Student: What is the target?

Tutor: It is the plasmid maintenance system killer protein from Hyphomicrobium sp.

Student: The binder is an antibody Fv, with each chain numbered sequentially. Where does it sit?

Target: MIRSFRSADLEKLWKSGKALSFRTLDTKKILDCLDVVDSAGAPQDAAFTGFRYDEWMEGKIKRHGIMVSDHWLVTFGWSEGHAIDVDLERIE

Starting binder: VH: EVQLVESGGGLVQPGGSLRLSCAASGFSLRFVPIHWVRQAPGKGLEWVASISLLKGTTSYADSVKGRFTISADTSKNTAYLQMNSLRAEDTAVYYCARKKFHSVSDIDDGSYRFYWGQGTLVTVSS VL: DIQMTQSPSSLSASVGDRVTITCRASQSIDSKLAWYQQKPGKAPKLLIYSADKLASGVPSRFSGSRSGTDFTLTISSLQPEDFATYYCQQGDGTPPLTFGQGTKVEIK

The two are predicted to dock like this:
């Protein structure tokens, strides 16, 4: 389950299902990725959709990432079986 | 948070070889391209090479093609610049850099800046 | 490939002067241009991104503007710590990456 977001715009998209603040649109891929993250029992479960997965350290905190398109990376932390601090980052 | 640490610079004779390292933290080299940029003493900034593991591509400046090889080790989250057949004109501070986009949710204009490491000095001298 | 033509290559100015540095792109890059300040022995420091947006922690005397493919960095009232070399960089992410030649700002 997703418990928190770093991006207010991503949170709005998740709750409404509408691409209110994003101009380039792979809204469907982003929302599909978030659905998988919300349902995941472990961070790696989110990689089963064919998206590329990786993890890294941000200071002492482990972050997880799923590349959902040529440009967009969904990132999140993991705490007590839940996704936290979910964000959307542009790579290219 | 995001950090890039270059190492491996030093003094080397013409024709010699050197391998530079760029240790990255706070992001994944699997997703984020890395660039090498150099600056000769008293000169401007010159792009050298780029790698994108995500796209499976490497690119080189004409001045280094055939002599330099950029690579990455995802298990160490580290990029490398293998420099062979070094020449005096390769003397420079070498920076590794990544692009960080300034994406605003209402406007995605594609603008970015480089995050720079501290640089490592390579001196090629007889 | 996109060429960045920066001018002047150097200038001399006094504290308090208004300083203007120009970069011209060889083709349209929209507002995808950054300005950097570099002092001897240091890595470049970002001043302006997206042509006219001030980076965090940069004094408001720095500003950027765009007219077509012409980009301008302005220092409204030069301070002693502003004597440095300035570079523009085109913001398109596709290699080869390009920088202006640099503008050295010196004490008159």
């Amino acid at each position: 389950m997703i418990r928190s977001f770093r991006s207010a715009d991503l949170e709005k998209l998740w709750k409404s299902g509408k691409a209110l603040s994003f101009r380039t649109l792979d809204t469907k891929k982003i929302l599909d990725c978030l659905d998988v993250v919300d349902s995941a029992g472990a961070p790696q479960d989110a990689a089963f959709t064919g998206f590329r997965y990786d993890e890294w350290m941000e200071g002492k905190i482990k972050r997880h990432g799923i590349m959902v398109s040529d440009h967009w990376l969904v990132t999140f932390g993991w705490s007590e079986g839940h996704a936290i601090d979910v964000d959307l980052e542009r790579i290219e | 948070e995001v950090q890039l640490v270059e190492s491996g610079g030093g003094l080397v004779q013409p024709g010699g070889s050197l391998r530079l390292s760029c240790a990255a933290s706070g992001f994944s080299l699997r997703f984020v391209p890395i660039h090498w940029v150099r600056q000769a003493p008293g000169k401007g900034l010159e792009w050298v090479a780029s790698i994108s593991l995500l796209k499976g591509t490497t690119s080189y400046a004409d001045s280094v093609k055939g002599r330099f090889t950029i690579s990455a080790d995802t298990s160490k989250n580290t990029a490398y610049l293998q420099m062979n057949s070094l020449r005096a004109e390769d003397t420079a501070v070498y920076y590794c850099a990544r692009k960080k986009f300034h994406s605003v949710s209402d406007i995605d204009d594609g603008s970015y800046r480089f995050y720079w490491g501290q640089g490592t000095l390579v001196t090629v001298s007889s | 490939d996109i060429q960045m033509t920066q001018s002047p290559s150097s200038l001399s100015a006094s504290v308090g002067d208004r300083v203007t540095i120009t970069c011209r792109a060889s083709q349209s890059i929209d507002s995808k241009l950054a300005w950097y300040q570099q002092k001897p022995g240091k890595a470049p420091k970002l001043l302006i991104y997206s042509a006219d947006k001030l980076a965090s922690g940069v004094p408001s005397r720095f500003s950027g503007s765009r007219s077509g493919t012409d980009f301008t960095l302005t220092i409204s009232s030069l301070q002693p710590e502003d004597f440095a070399t300035y570079y523009c960089q085109q913001g398109d992410g596709t290699p080869p990456l390009t920088f202006g030649q640099g503008t050295k700002v010196e004490i008159k």

Tutor: Heavy-chain CDR-H1 and CDR-H2 cover target strands around R52, D54, W56 and M67, while CDR-H3 meets the target's tail, R90 to E92. All structures and binding changes here come from computation, not laboratory measurement.

Student: Imagine a candidate with heavy-chain F101S+S105D, both in CDR-H3. How does its affinity compare?

Tutor: Predicted affinity is higher, so it becomes the parent. Heavy-chain 101 trades packing on target R90, I91 and E92 for a hydrogen bond to E89. Heavy-chain 105, previously only grazing the target, now hydrogen-bonds to target S7 and the backbone of A8 and D9, despite D9's like charge. Aspartate often suits the exposed amides at a helix's start. However, the pose also shifts, and neither mutation can take sole credit.

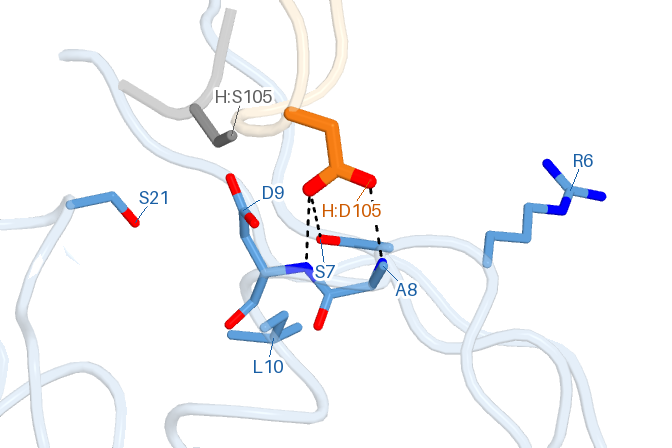
Heavy-chain S105D near target S7, A8 and D9, with the old side chain gray, the new one orange and target residues blue. Only one of the repeated predictions is pictured each time, with dashes for its possible hydrogen bonds; the text goes by what most predictions agree on, which may be fewer bonds.

Student: Does heavy-chain D108V leave binding unchanged?

Tutor: No, predicted binding goes down, and the parent stays. Neither side chain at this CDR-H3 position holds a steady target contact. Heavy-chain H35 loses its hydrogen bond to target E92, so the effect may be indirect.

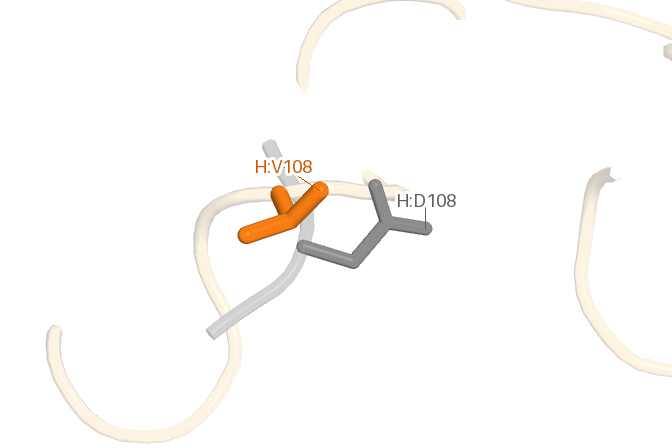
Heavy-chain D108V, with no target residue close enough to draw.

Student: Does heavy-chain L54A damage the interface?

Tutor: No, it likely benefits binding in the model, and is carried forward. Leucine in CDR-H2 packs on target R52 and M67, whereas alanine makes a backbone hydrogen bond to R52. The smaller side chain may let the loop approach more closely.

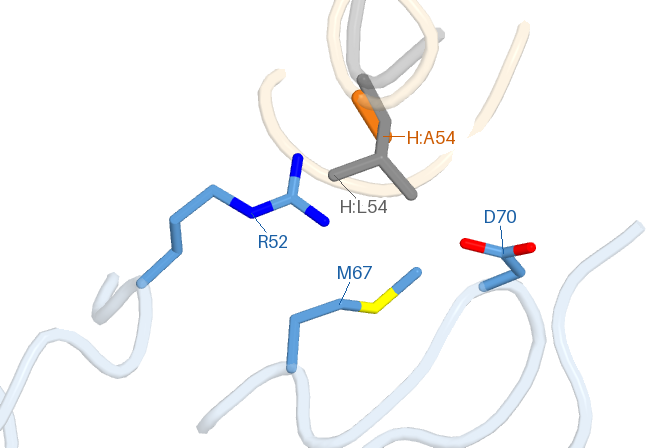
Heavy-chain L54A near target R52, M67 and D70.

Student: How does affinity compare with heavy-chain F31Y?

Tutor: It is predicted to be far lower, so the parent stays. This CDR-H1 phenylalanine nestles among target R52, Y53, D54, W56, G65, M67 and L73. Tyrosine hydrogen-bonds to D54 but gives up much of that packing, the pose shifts, and heavy-chain S28 loses its hold on D54. The pocket probably accommodates the hydroxyl poorly.

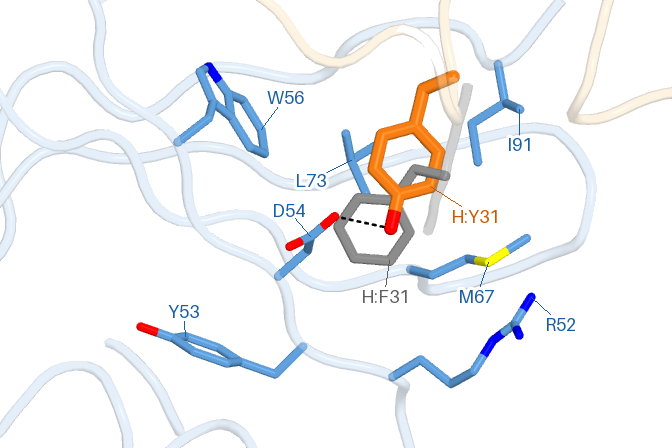
Heavy-chain F31Y among target R52, D54, W56, M67 and L73.

Student: Is binding unchanged with heavy-chain F31M?

Tutor: No, computed binding drops sharply, and phenylalanine stays. Methionine occupies the same pocket and reaches target I66, but misses Y53 and W56, while heavy-chain A54 loses its bond to R52. A flexible, unbranched side chain may fit less snugly.

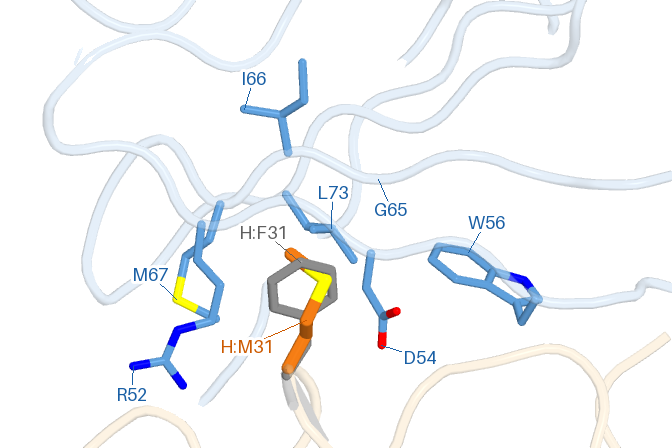
Heavy-chain F31M among target R52, W56, I66 and M67.

Student: Can you tell me whether heavy-chain D109L harms the interface?

Tutor: Binding is predicted to hold about level, so the parent remains. Aspartate in CDR-H3 only brushes target R90, while leucine packs against it. That extra contact brings no evident gain.

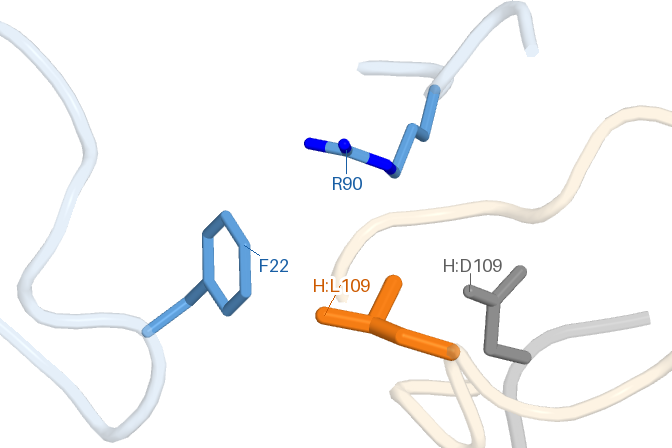
Heavy-chain D109L near target F22 and R90.

Student: Suppose the candidate carries heavy-chain R30K+D105R. What happens to affinity?

Tutor: Expected affinity is lower, and both are dropped. Lysine in CDR-H1 keeps arginine's packing on target D54 and adds a hydrogen bond to the Y53 backbone. Heavy-chain R105 forfeits aspartate's bonds to target S7, A8 and D9, and heavy-chain S101 lets go of target E89. Those losses may outweigh any attraction to D9, though the mutations are not separated.

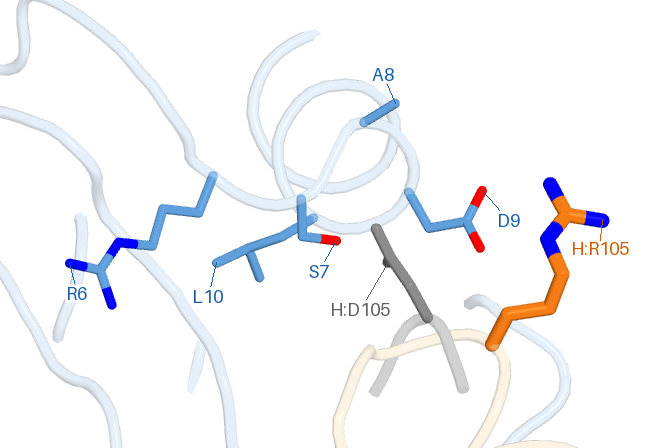
Heavy-chain D105R near target S7, A8 and D9.

Student: Does binding stay the same with heavy-chain A54P?

Tutor: No, modelled binding falls, so alanine stays. Proline packs on target M67 but loses the backbone bond to R52, and heavy-chain V32 and P33 slip off the target's tail. Its ring may constrain the loop unfavorably.

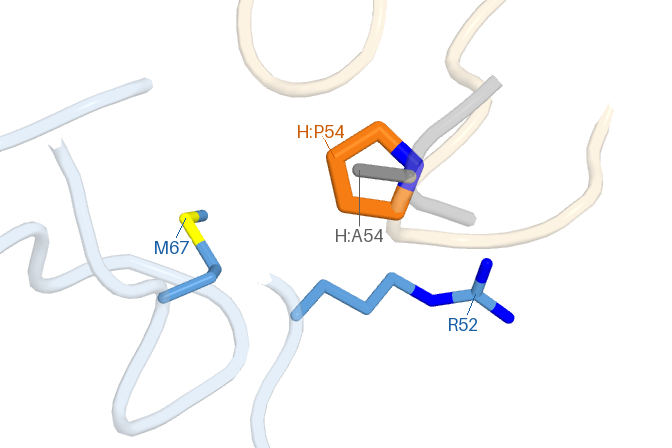
Heavy-chain A54P near target R52 and M67.

Student: Is heavy-chain S28G damaging?

Tutor: Yes, predicted binding suffers greatly, and the parent stays. This CDR-H1 serine hydrogen-bonds to target D54 and packs on D54 and W56, while glycine hardly reaches either. Losing the hydroxyl, and perhaps loosening the loop, could explain the drop.

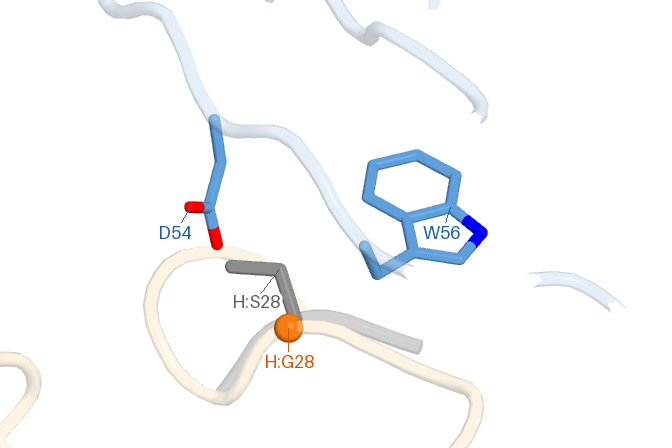
Heavy-chain S28G near target D54 and W56.

Student: Picture the parent with only heavy-chain F31L. How does it compare?

Tutor: Predicted affinity is roughly unchanged, and phenylalanine is retained. Leucine keeps the packing on target R52, D54, G65, M67 and L73, and CDR-H2 gains contacts with target M67 and D70. Its branched shape may suit the pocket. Yet, like methionine, it loses target Y53, W56 and the bond from heavy-chain A54, so contacts alone do not explain the difference.

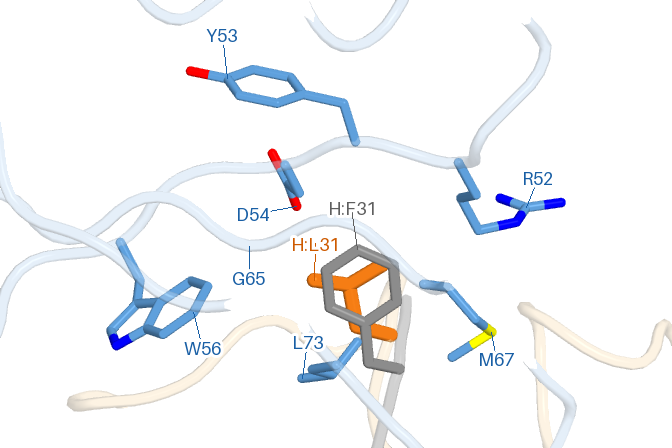
Heavy-chain F31L among target R52, W56, M67 and L73.

Student: Does heavy-chain D105N+D109T leave binding where it is?

Tutor: No, computed binding decreases, and neither is kept. Asparagine hydrogen-bonds to target D9 and packs on F22, but lacks aspartate's bonds to S7 and the helix backbone. Threonine loses the faint contact with target R90, and heavy-chain S101 releases target E89. The missing charge at heavy-chain 105 is a plausible cause, though not isolated.

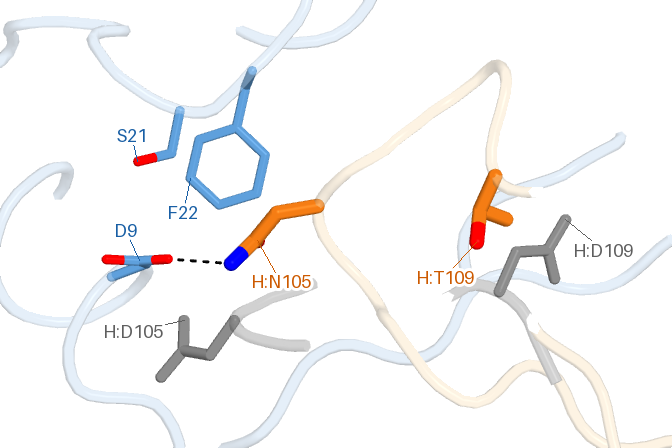
Heavy-chain D105N+D109T near target D9, S21 and F22, with the old binder laid onto the new pose.

Student: Would heavy-chain V32L+H35K hurt the interface?

Tutor: Yes, binding is expected to suffer badly, so the parent stays. In CDR-H1, valine packs on target I91, whereas leucine merely skims R90. Histidine hydrogen-bonds to target E92, whereas lysine finds no steady partner despite its complementary charge. Either longer side chain might fit poorly.

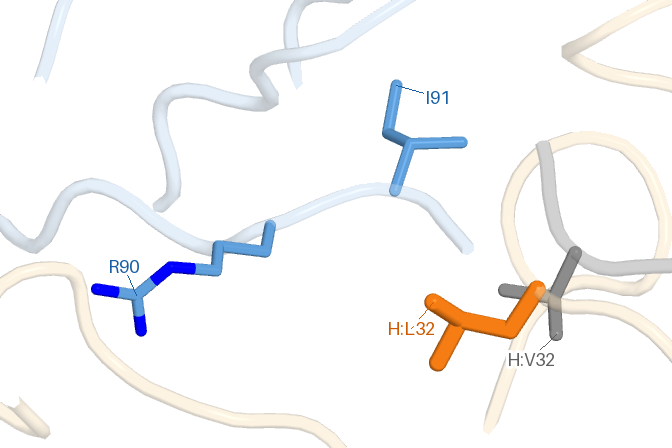
Heavy-chain V32L near target R90 and I91.

Student: What affinity would a candidate with heavy-chain S101L+S103E have?

Tutor: Far lower than the parent's, by prediction, so both serines stay. They hydrogen-bond to target E89 and D87 respectively. Leucine instead packs on target R90 and E92, and glutamate makes no lasting contact, perhaps repelled by D87. The pose shifts, heavy-chain H102 loses its backbone bond to target R90, and heavy-chain V104 leaves target F22. Together, the mutations seem to pull CDR-H3 off the strand.

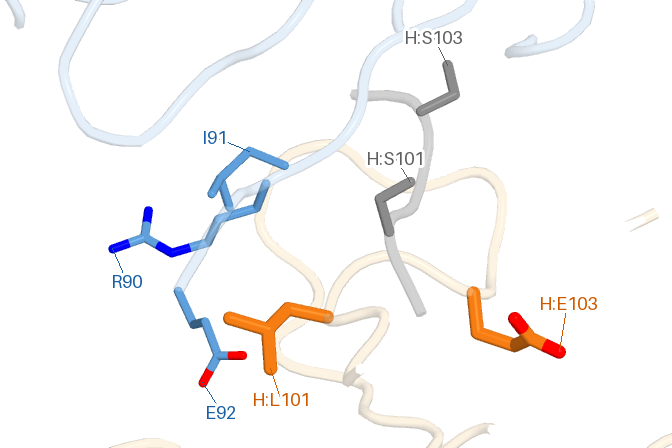
Heavy-chain S101L+S103E near target R90, I91 and E92, with the old binder laid onto the new pose.

Student: Is binding unaffected by heavy-chain P33R?

Tutor: No, it weakens in the model, and proline stays. This CDR-H1 proline packs on target E92, but arginine scarcely meets it and forms no salt bridge. Heavy-chain V32 also loses target I91. Proline's compact shape may matter more than opposite charge.

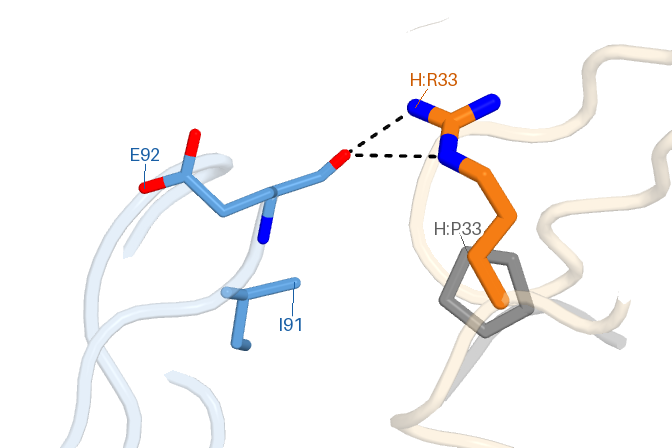
Heavy-chain P33R near target I91 and E92.

Student: Does heavy-chain H102E impair the interface?

Tutor: No, it is predicted to benefit binding, and is kept. Both residues make the same backbone-to-backbone hydrogen bond with target R90, while heavy-chain I107 gains packing on target F22 and R90. Glutamate gains no direct contact, so it may help by reshaping CDR-H3.

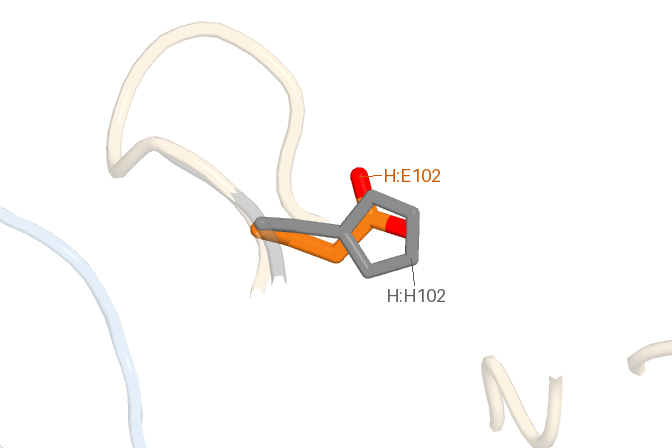
Heavy-chain H102E, with no target residue close enough to draw.

Student: Which design is best overall?

Tutor: That last candidate, carrying heavy-chain L54A+F101S+H102E+S105D. Its predicted binding is far better than the start's, and its modelled interface is confident.

Final binder: VH: EVQLVESGGGLVQPGGSLRLSCAASGFSLRFVPIHWVRQAPGKGLEWVASISLAKGTTSYADSVKGRFTISADTSKNTAYLQMNSLRAEDTAVYYCARKKSESVDDIDDGSYRFYWGQGTLVTVSS VL: DIQMTQSPSSLSASVGDRVTITCRASQSIDSKLAWYQQKPGKAPKLLIYSADKLASGVPSRFSGSRSGTDFTLTISSLQPEDFATYYCQQGDGTPPLTFGQGTKVEIK

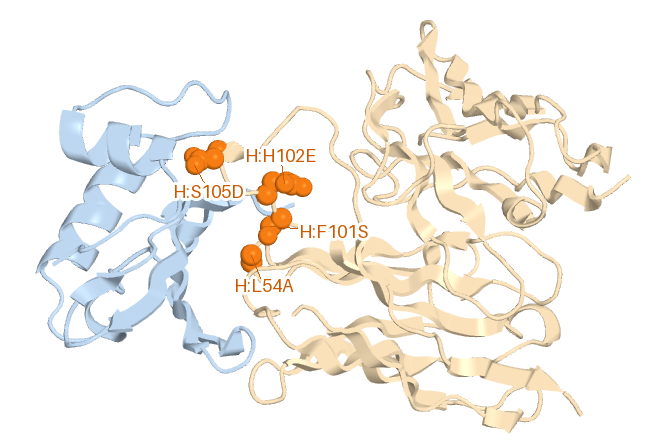
The final complex, with the target pale blue, the binder pale orange and side chains differing from the start as orange spheres.

Student: What does this target want from a binder?

Tutor: The predictions favor a heavy-chain grip on two areas. Around target D54 and W56, they favor serine's hydroxyl at heavy-chain 28 and phenylalanine at 31, where leucine is tolerated but tyrosine and methionine are not. Beside target R52, alanine at heavy-chain 54 is preferred to leucine or proline.

Along target D87 to E92, they favor small hydrogen-bonding serines at heavy-chain 101 and 103, glutamate between them, and proline at 33. Heavy-chain V104 and I107 supply nonpolar packing on target F22, and D105 bonds to the helix start, although the evidence for 101, 103 and 105 comes from paired mutations.

They disfavor bulkier replacements along that strand, valine for heavy-chain D108, and positive charges added simply because an acidic target residue is nearby.